# Fitting an antibody Fv to a MoaD/ThiS family protein

The starting design is an antibody Fv that rests its three heavy-chain binding loops and its third light-chain loop against a MoaD/ThiS family protein from Micrococcales.

Target sequence: MPQIRVRFFAAAREAFGTKESTAAASTIDELMTTLTKDASTEATTVISRSSFLVNAVAATDPQAPLSEGDTVDVLPPFAGG

Starting design: VH: QVQLQESGPGLVKPSETLSLTCTVSGFNLKDYFIHWVRQAPGKGLEWLGVIDYLGDALYNTPFTSRLTISVDTSKNQFSLKLSSVTAADTAVYYCARYKWDYMDHWGQGTLVTVSS VL: EIVLTQSPDFQSVTPKEKVTITCRASQSVSKELHWYQQKPDQSPKLLIKHASTLESGIPSRFSGSGSGTDFTLTINSLEAEDAATYYCQQSMRLPWTFGQGTKLEIK

Backbone model:
């Protein structure tokens, strides 16, 4: 299982209570499952709506592979005013 | 309604630090990201970075050693500091808002000239 | 970093003319490409997001198309107020980058 560095922005940072974490995952889909396994309803909702950057590149495929030491940025959606 | 206003010194000497503020109003800071973009006279646009209301930032990589973006939510202000400036840093500096990826409202811009 | 190359750099145009501006990316940006208009001495204004979605309040004579590496901004019937510089911007890979711009002037 690759170890992933996770950085949380905006509502994701508030919901998870930290600006960064680590998680074992081999895909974005597995990362989302790992991050939400024991998370609050709020954190789970934020993750389900978030966009992700993998090593500074927008991730569009939840099955795309992750590698050891990859950095994933969690970018919540604009709520709109 | 939605307003972004840049302010700063106008003239900065080489090797010194350029400091700007962006004062915002008419929207909830929690819902938006703030970008900084610059434009050298007669040239195109260059993205510098983006920040959220908690102070988490992503930077244009060549600038990471000289550039700091920050926020003071109690003042509705975002700040930019660019150290060790040269004439190449002469530009109109904009702040702009929206999502992490593109910008819907831009400030009017403020010209900073780096000159002896 | 992804380089965006616009074409043409400059075009002199007549009102009512259909105008097409292209933006080519050095590598795929999928649909993560946005268009801005900048009139002289003004800040940029968002026109189109995600290749083809028109921003609210923008006239329907503007449209965008493309995916991957090749993108087009079209002004279907040019008006005098459309004289400006147009920029594409990608958000597929950090840092976000802009094209060099396309300046449209009225003949």
């Amino acid at each position: 299982m690759p170890q992933i560095r996770v950085r949380f922005f905006a509502a994701a940072r508030e919901a998870f209570g930290t600006k960064e974490s680590t998680a074992a995952a081999s895909t974005i889909d597995e990362l989302m499952t790992t991050l939400t396994k024991d998370a609050s309803t709020e954190a789970t909702t934020v993750i389900s709506r978030s966009s992700f950057l993998v090593n500074a590149v927008a991730a569009t495929d939840p099955q795309a592979p992750l590698s050891e030491g990859d950095t994933v940025d969690v970018l919540p959606p604009f709520a709109g005013g | 309604q939605v307003q972004l206003q840049e302010s700063g010194p106008g003239l900065v000497k080489p090797s010194e630090t350029l400091s700007l503020t962006c004062t915002v109003s008419g929207f909830n800071l929690k819902d938006y990201f703030i970008h900084w973009v610059r434009q050298a006279p007669g040239k195109g646009l260059e993205w510098l970075g983006v920040i959220d209301y908690l102070g988490d930032a992503l930077y244009n990589t060549p600038f990471t050693s000289r550039l700091t973006i920050s926020v003071d939510t109690s003042k509705n202000q975002f700040s930019l500091k660019l150290s060790s400036v040269t004439a190449a840093d002469t530009a109109v500096y904009y702040c702009a808002r929206y999502k992490w990826d593109y910008m819907d409202h831009w400030g009017q811009g403020t010209l900073v000239t780096v000159s002896s | 970093e992804i380089v965006l190359t616009q074409s043409p750099d400059f075009q002199s145009v007549t009102p009512k003319e259909k105008v097409t501006i292209t933006c080519r990316a050095s590598q795929s940006v999928s649909k993560e490409l946005h268009w801005y208009q900048q009139k002289p001495d003004q800040s940029p204004k968002l026109l189109i997001k995600h290749a083809s979605t028109l921003e609210s309040g923008i006239p329907s004579r503007f449209s965008g198309s493309g995916s991957g590496t090749d993108f087009t901004l079209t002004i279907n019937s040019l008006e005098a107020e459309d004289a400006a510089t147009y920029y594409c911007q990608q958000s597929m890979r950090l840092p976000w980058t802009f094209g060099q711009g396309t300046k449209l002037e009225i003949k």

Antibody residues carry H: or L: for the heavy or light chain, and target residues have no prefix. Numbering runs sequentially along each chain.

CDR-H2 meets Phe9, Ala10 and the helical residues Arg13 and Glu14. CDR-H1 and CDR-H3 share a largely nonpolar surface that includes Leu75 and Phe78, while CDR-L3 forms backbone hydrogen bonds with the target loop at Ala56 and Ala58. All these structures are computed models, and every binding outcome is a prediction drawn from them. Each mutant is built on the best design so far, the incumbent, and compared with it.

## CDR-H1 and the light-chain loops

What happens when H:tyrosine 32 to tryptophan is combined with L:leucine 94 to methionine?

Computed binding goes down, so the starting design stays. In CDR-H1, H:Tyr32 lies against Phe78 and hydrogen-bonds to the backbone of Gly81, whereas tryptophan loses that bond and only grazes Phe78. In CDR-L3, methionine keeps the leucine's contact with Leu53 and its backbone bond to Ala56, but no longer nestles against Ala56. Either mutation could be responsible.

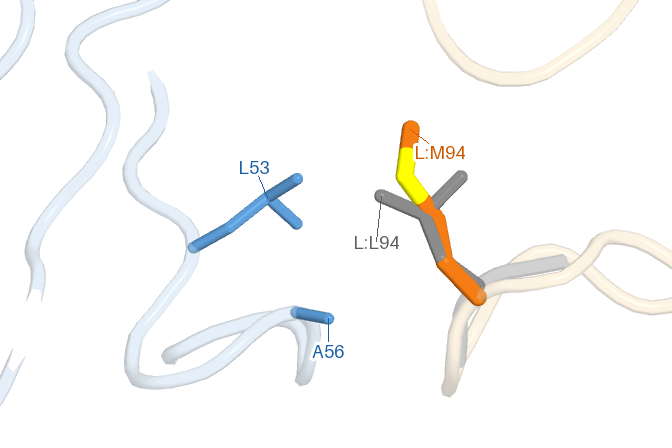
L:leucine 94 to methionine is shown beside Leu53 and Ala56, with the old side chain in gray, the new one in orange and target residues in blue. The close-ups each come from a single predicted structure, whose polar contacts are dashed; the discussion ignores those that don't recur across predictions.

How does L:glutamate 32 to leucine, in CDR-L1, fare?

It is predicted to be helpful, and this mutant becomes the incumbent. The glutamate has no lasting contact with the target, and the leucine merely brushes Ala58, so contacts explain little. Removing a charge near a nonpolar patch may make it easier to shed water as the proteins meet.

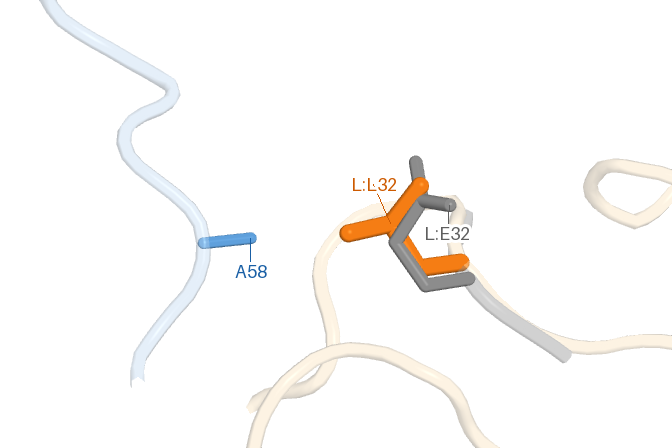
L:glutamate 32 to leucine is shown with Ala58.

## CDR-H2 and the target helix

What is the effect of H:leucine 54 to alanine?

The modelled interaction gets weaker, and the leucine stays. In the incumbent it leans on Ala10 and Arg13. Alanine still touches Arg13 and bonds to it through the backbone, but does not reach Ala10. Nearby, H:Tyr53 stops packing against Glu14, while H:Phe33 picks up Ala10. A methyl group probably covers too little of this surface.

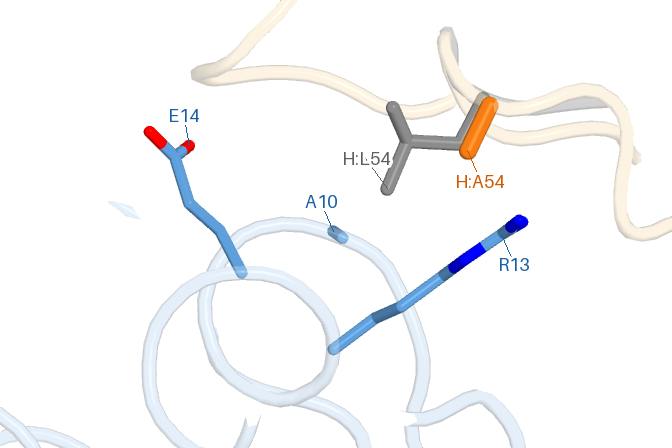
H:leucine 54 to alanine is shown with Ala10, Arg13 and Glu14.

And H:leucine 54 to glutamate?

This too is a predicted loss and is set aside. Glutamate touches Arg13 without forming a salt bridge, gives up Ala10 and brings its negative charge close to Glu14. H:Tyr53 again loses its packing against Glu14. An acid might seem a natural partner for Arg13, but repulsion from the next residue along the helix plausibly outweighs the attraction.

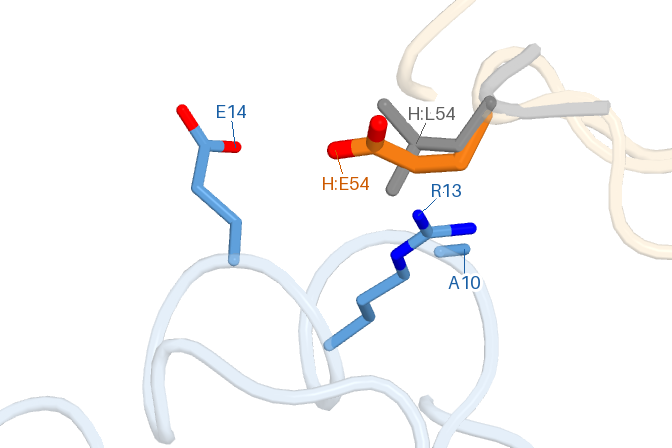
H:leucine 54 to glutamate appears beside Ala10, Arg13 and Glu14.

What follows from H:aspartate 52 to phenylalanine together with H:aspartate 56 to methionine?

The mutant is far less likely to bind, by the model, and neither mutation is kept. H:Asp52 sits against Ala10 and hydrogen-bonds to its backbone, while H:Asp56 touches Phe9 and forms a salt bridge with Arg13. The mutant cannot be placed reliably on the target, so its contacts are unknown. Two larger, nonpolar side chains would be expected to forfeit both polar links and perhaps crowd the site.

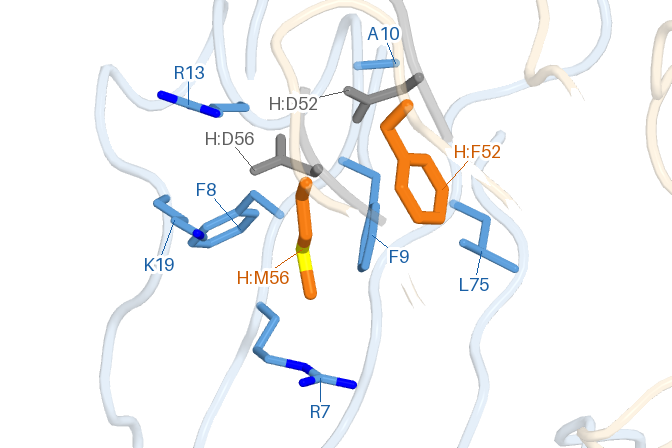
H:aspartate 52 to phenylalanine and H:aspartate 56 to methionine are laid onto the earlier design's pose, among target residues including Phe9, Ala10 and Arg13.

What does H:aspartate 56 to valine do on its own?

Computed binding falls steeply, leaving the incumbent in place. Valine still rests against Phe9 and Arg13, but the salt bridge is gone. Because the packing survives, the likely cause is that Arg13 has lost a polar partner.

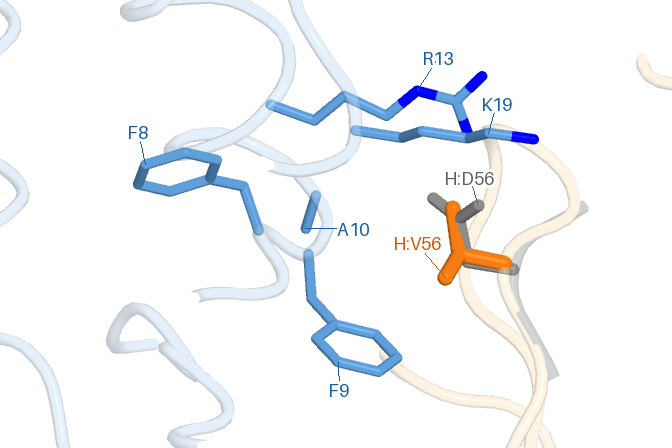
H:aspartate 56 to valine is shown with Phe9, Arg13 and their neighbours.

## CDR-H2 and the two CDR3 loops

How does H:leucine 54 to alanine behave alongside L:serine 91 to methionine?

The pair is predicted to be very harmful and is dropped. Alanine repeats its earlier pattern: it holds Arg13 and loses Ala10, while H:Phe33 gains Ala10 and H:Tyr53 loses its packing against Glu14. At L:91, in CDR-L3, serine and methionine both just skim Ala58. The loss exceeds that of the alanine alone, which suggests that methionine adds a cost.

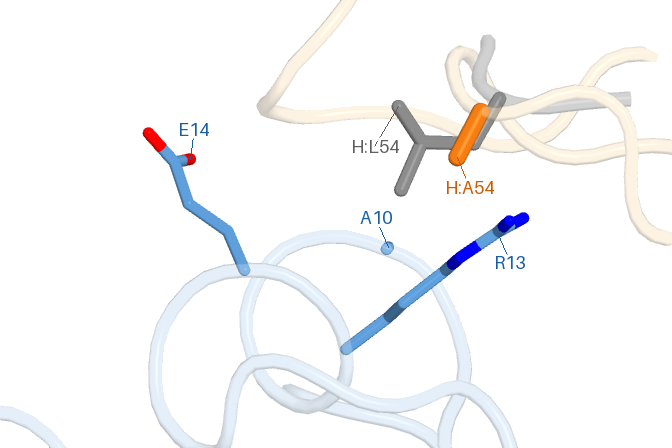
H:leucine 54 to alanine, one of the two mutations, is shown with Ala10, Arg13 and Glu14.

What about L:serine 91 to methionine by itself?

The modelled interaction weakens, so serine remains. The faint contact with Ala58 is the same before and after and does not explain the result. A longer side chain may fit poorly among the antibody's own loops.

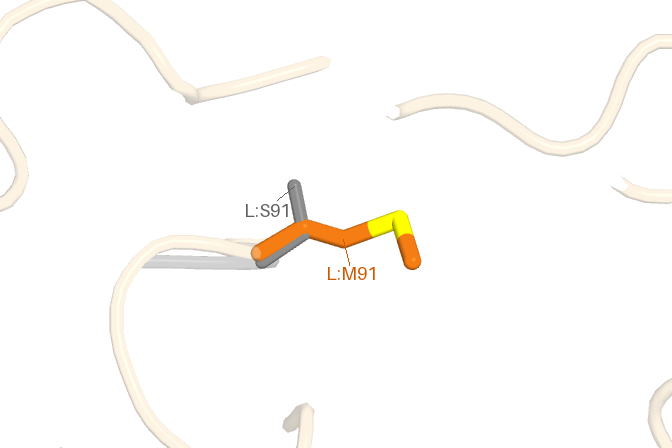
L:serine 91 to methionine is shown with no target residue close enough to draw.

What comes of H:lysine 99 to glycine with H:tryptophan 100 to tyrosine, both in CDR-H3?

The result is a predicted gain, and both mutations enter the incumbent. The lysine lies against Phe78, which glycine hardly reaches. The tryptophan covers Leu53, Leu75 and Phe78, whereas tyrosine contacts Leu75 and Ser51 and hydrogen-bonds to the serine. L:Trp96 now takes up Leu53.

A smaller ring with a hydroxyl may suit these strands, where a serine sits among leucines, and glycine may let the loop adjust. Neither mutation is tested alone, so the credit belongs to the pair.

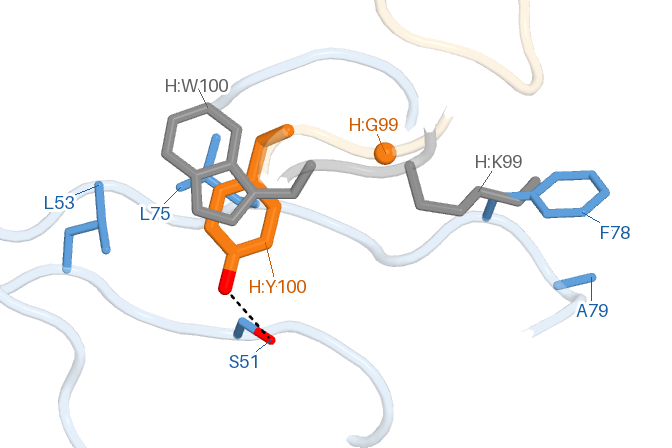
H:lysine 99 to glycine and H:tryptophan 100 to tyrosine are shown with Ser51, Leu53, Leu75, Phe78 and Ala79.

How does this incumbent respond to H:leucine 54 to serine?

Computed binding drops, and leucine is retained. Here leucine touches Ala10 and Arg13 and makes a backbone hydrogen bond to the arginine. Serine also touches and hydrogen-bonds to Arg13, but misses Ala10. As with alanine, the side chain seems too short.

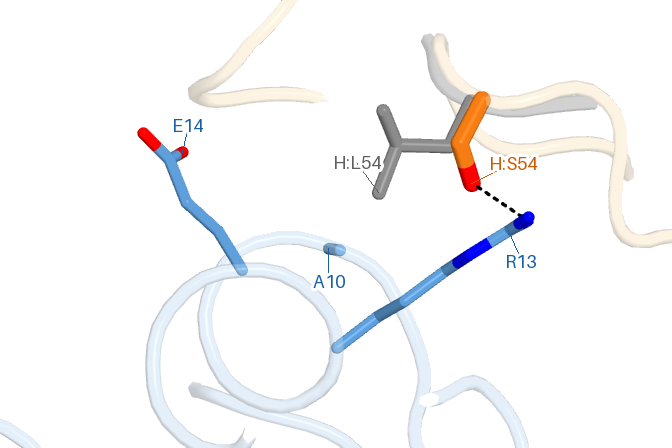
H:leucine 54 to serine is shown with Ala10, Arg13 and Glu14.

Where does L:leucine 94 to tyrosine lead?

It brings a large predicted loss and is not carried forward. Tyrosine keeps the leucine's contacts with Leu53 and Ala56, including the backbone bond. Elsewhere, L:Trp96 comes off Leu53 and H:Leu54 gains a contact with Glu14. The bulky ring may disturb how CDR-L3 settles around Leu53, although these shifts do not fully explain so large an effect.

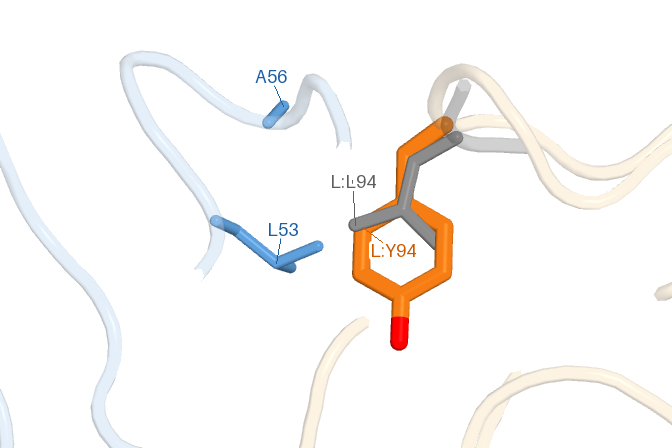
L:leucine 94 to tyrosine appears beside Leu53 and Ala56.

What is the consequence of H:tyrosine 98 to glycine, in CDR-H3?

The modelled interaction gets stronger, making this mutant the incumbent. H:Tyr98 rests against Phe78, and glycine scarcely touches it, but H:Tyr102 now makes contact with that ring. Removing one aromatic side chain may make room for another to fit better, so a mutation is best judged by what the whole loop does.

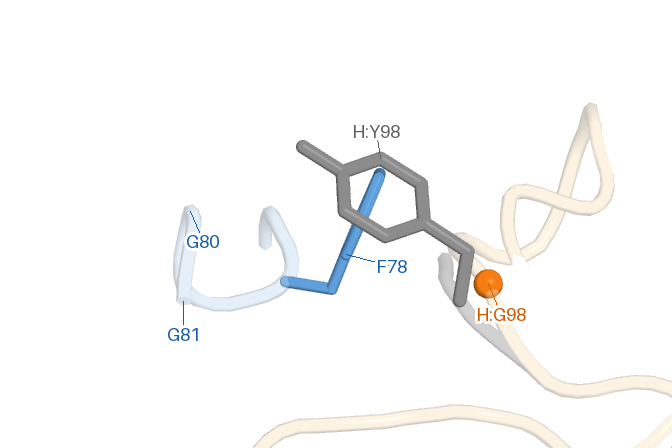
H:tyrosine 98 to glycine is shown with Phe78, Gly80 and Gly81.

## Charges along CDR-H2

What does H:leucine 54 to lysine do?

It is predicted to be harmless but no better, so the incumbent stands. Lysine preserves the packing and backbone bond with Arg13, loses Ala10 and forms a salt bridge with Glu14. H:Phe33 gains Ala10, while H:Tyr53 loses both its hydrogen bond and its packing with Glu14. The salt bridge therefore appears to replace an existing interaction with little net benefit.

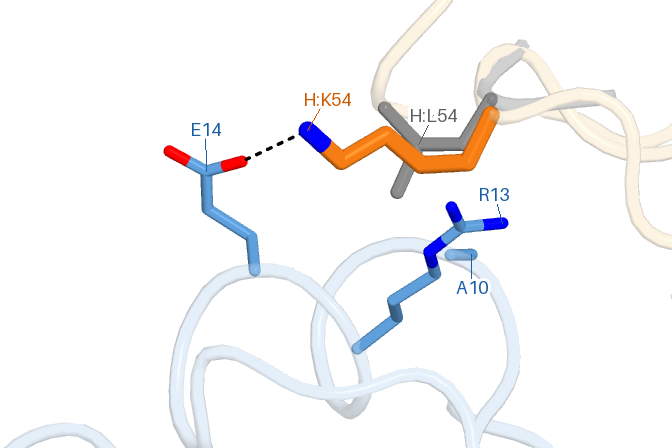
H:leucine 54 to lysine is shown with Ala10, Arg13 and Glu14.

How does H:aspartate 52 to asparagine turn out?

By the model, the mutant is less likely to bind, and aspartate stays. Asparagine is nearly the same size and still touches Ala10, but the hydrogen bond to that residue's backbone disappears. A carboxylate offers two strong acceptors to a backbone NH, and the amide is probably a poorer match.

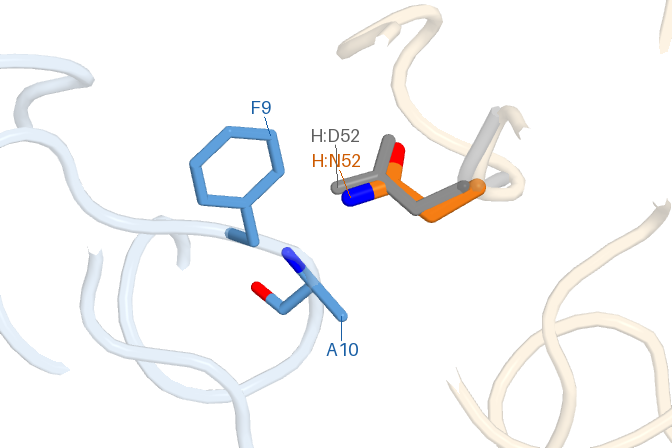
H:aspartate 52 to asparagine is shown with Phe9 and Ala10.

And the same exchange four residues along, H:aspartate 56 to asparagine?

Computed binding is about unchanged, and the incumbent is kept. Asparagine stays against Phe9 and Arg13, replaces the salt bridge with a hydrogen bond to Arg13 and adds one to the backbone of Phe8. Set beside the valine mutant, this suggests that the position needs polar bonding but can do without a charge.

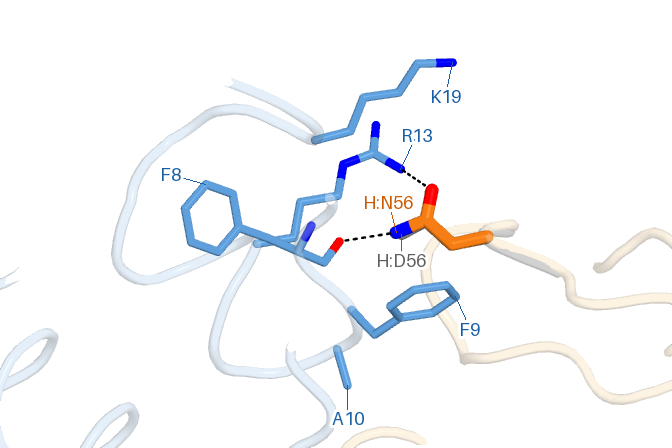
H:aspartate 56 to asparagine is shown with Phe8, Phe9, Arg13 and their neighbours.

## The whole interface

The best design overall carries L:glutamate 32 to leucine, H:tyrosine 98 to glycine, H:lysine 99 to glycine and H:tryptophan 100 to tyrosine. Its predicted binding is far stronger than that of the starting design, and its interface is modelled with confidence.

Its sequence: VH: QVQLQESGPGLVKPSETLSLTCTVSGFNLKDYFIHWVRQAPGKGLEWLGVIDYLGDALYNTPFTSRLTISVDTSKNQFSLKLSSVTAADTAVYYCARGGYDYMDHWGQGTLVTVSS VL: EIVLTQSPDFQSVTPKEKVTITCRASQSVSKLLHWYQQKPDQSPKLLIKHASTLESGIPSRFSGSGSGTDFTLTINSLEAEDAATYYCQQSMRLPWTFGQGTKLEIK

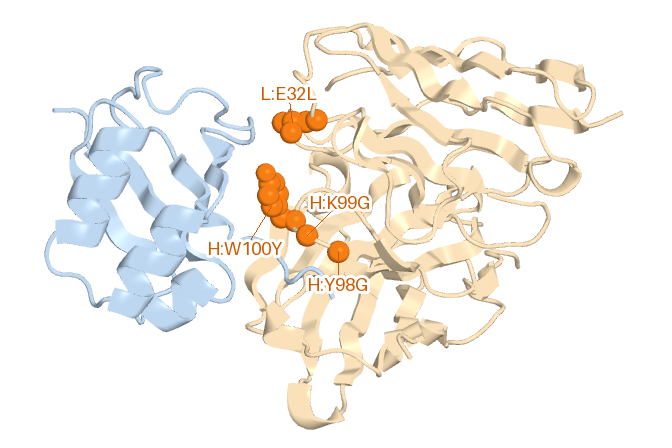
The final complex is shown with the target in pale blue, the binder in pale orange and the side chains that differ from the start as orange spheres.

Around the target helix, the predictions favor aspartate at H:52 for the backbone of Ala10, and aspartate or asparagine at H:56 for Arg13. H:54 does best with leucine or lysine, which can reach a second residue besides Arg13.

Over the strands and Phe78, they favor glycine at H:98 and the pairing of H:Gly99 with H:Tyr100. This leaves H:Tyr100 on Ser51 and Leu75, and H:Tyr102 joining H:Tyr32 on Phe78. In the light chain, they favor leucine at L:94 beside L:Trp96 on Leu53, a small serine at L:91 and leucine over glutamate at L:32.

The predictions argue against nonpolar replacements for the CDR-H2 aspartates, even an amide at H:52, short or acidic side chains at H:54, and added bulk at L:91 or L:94.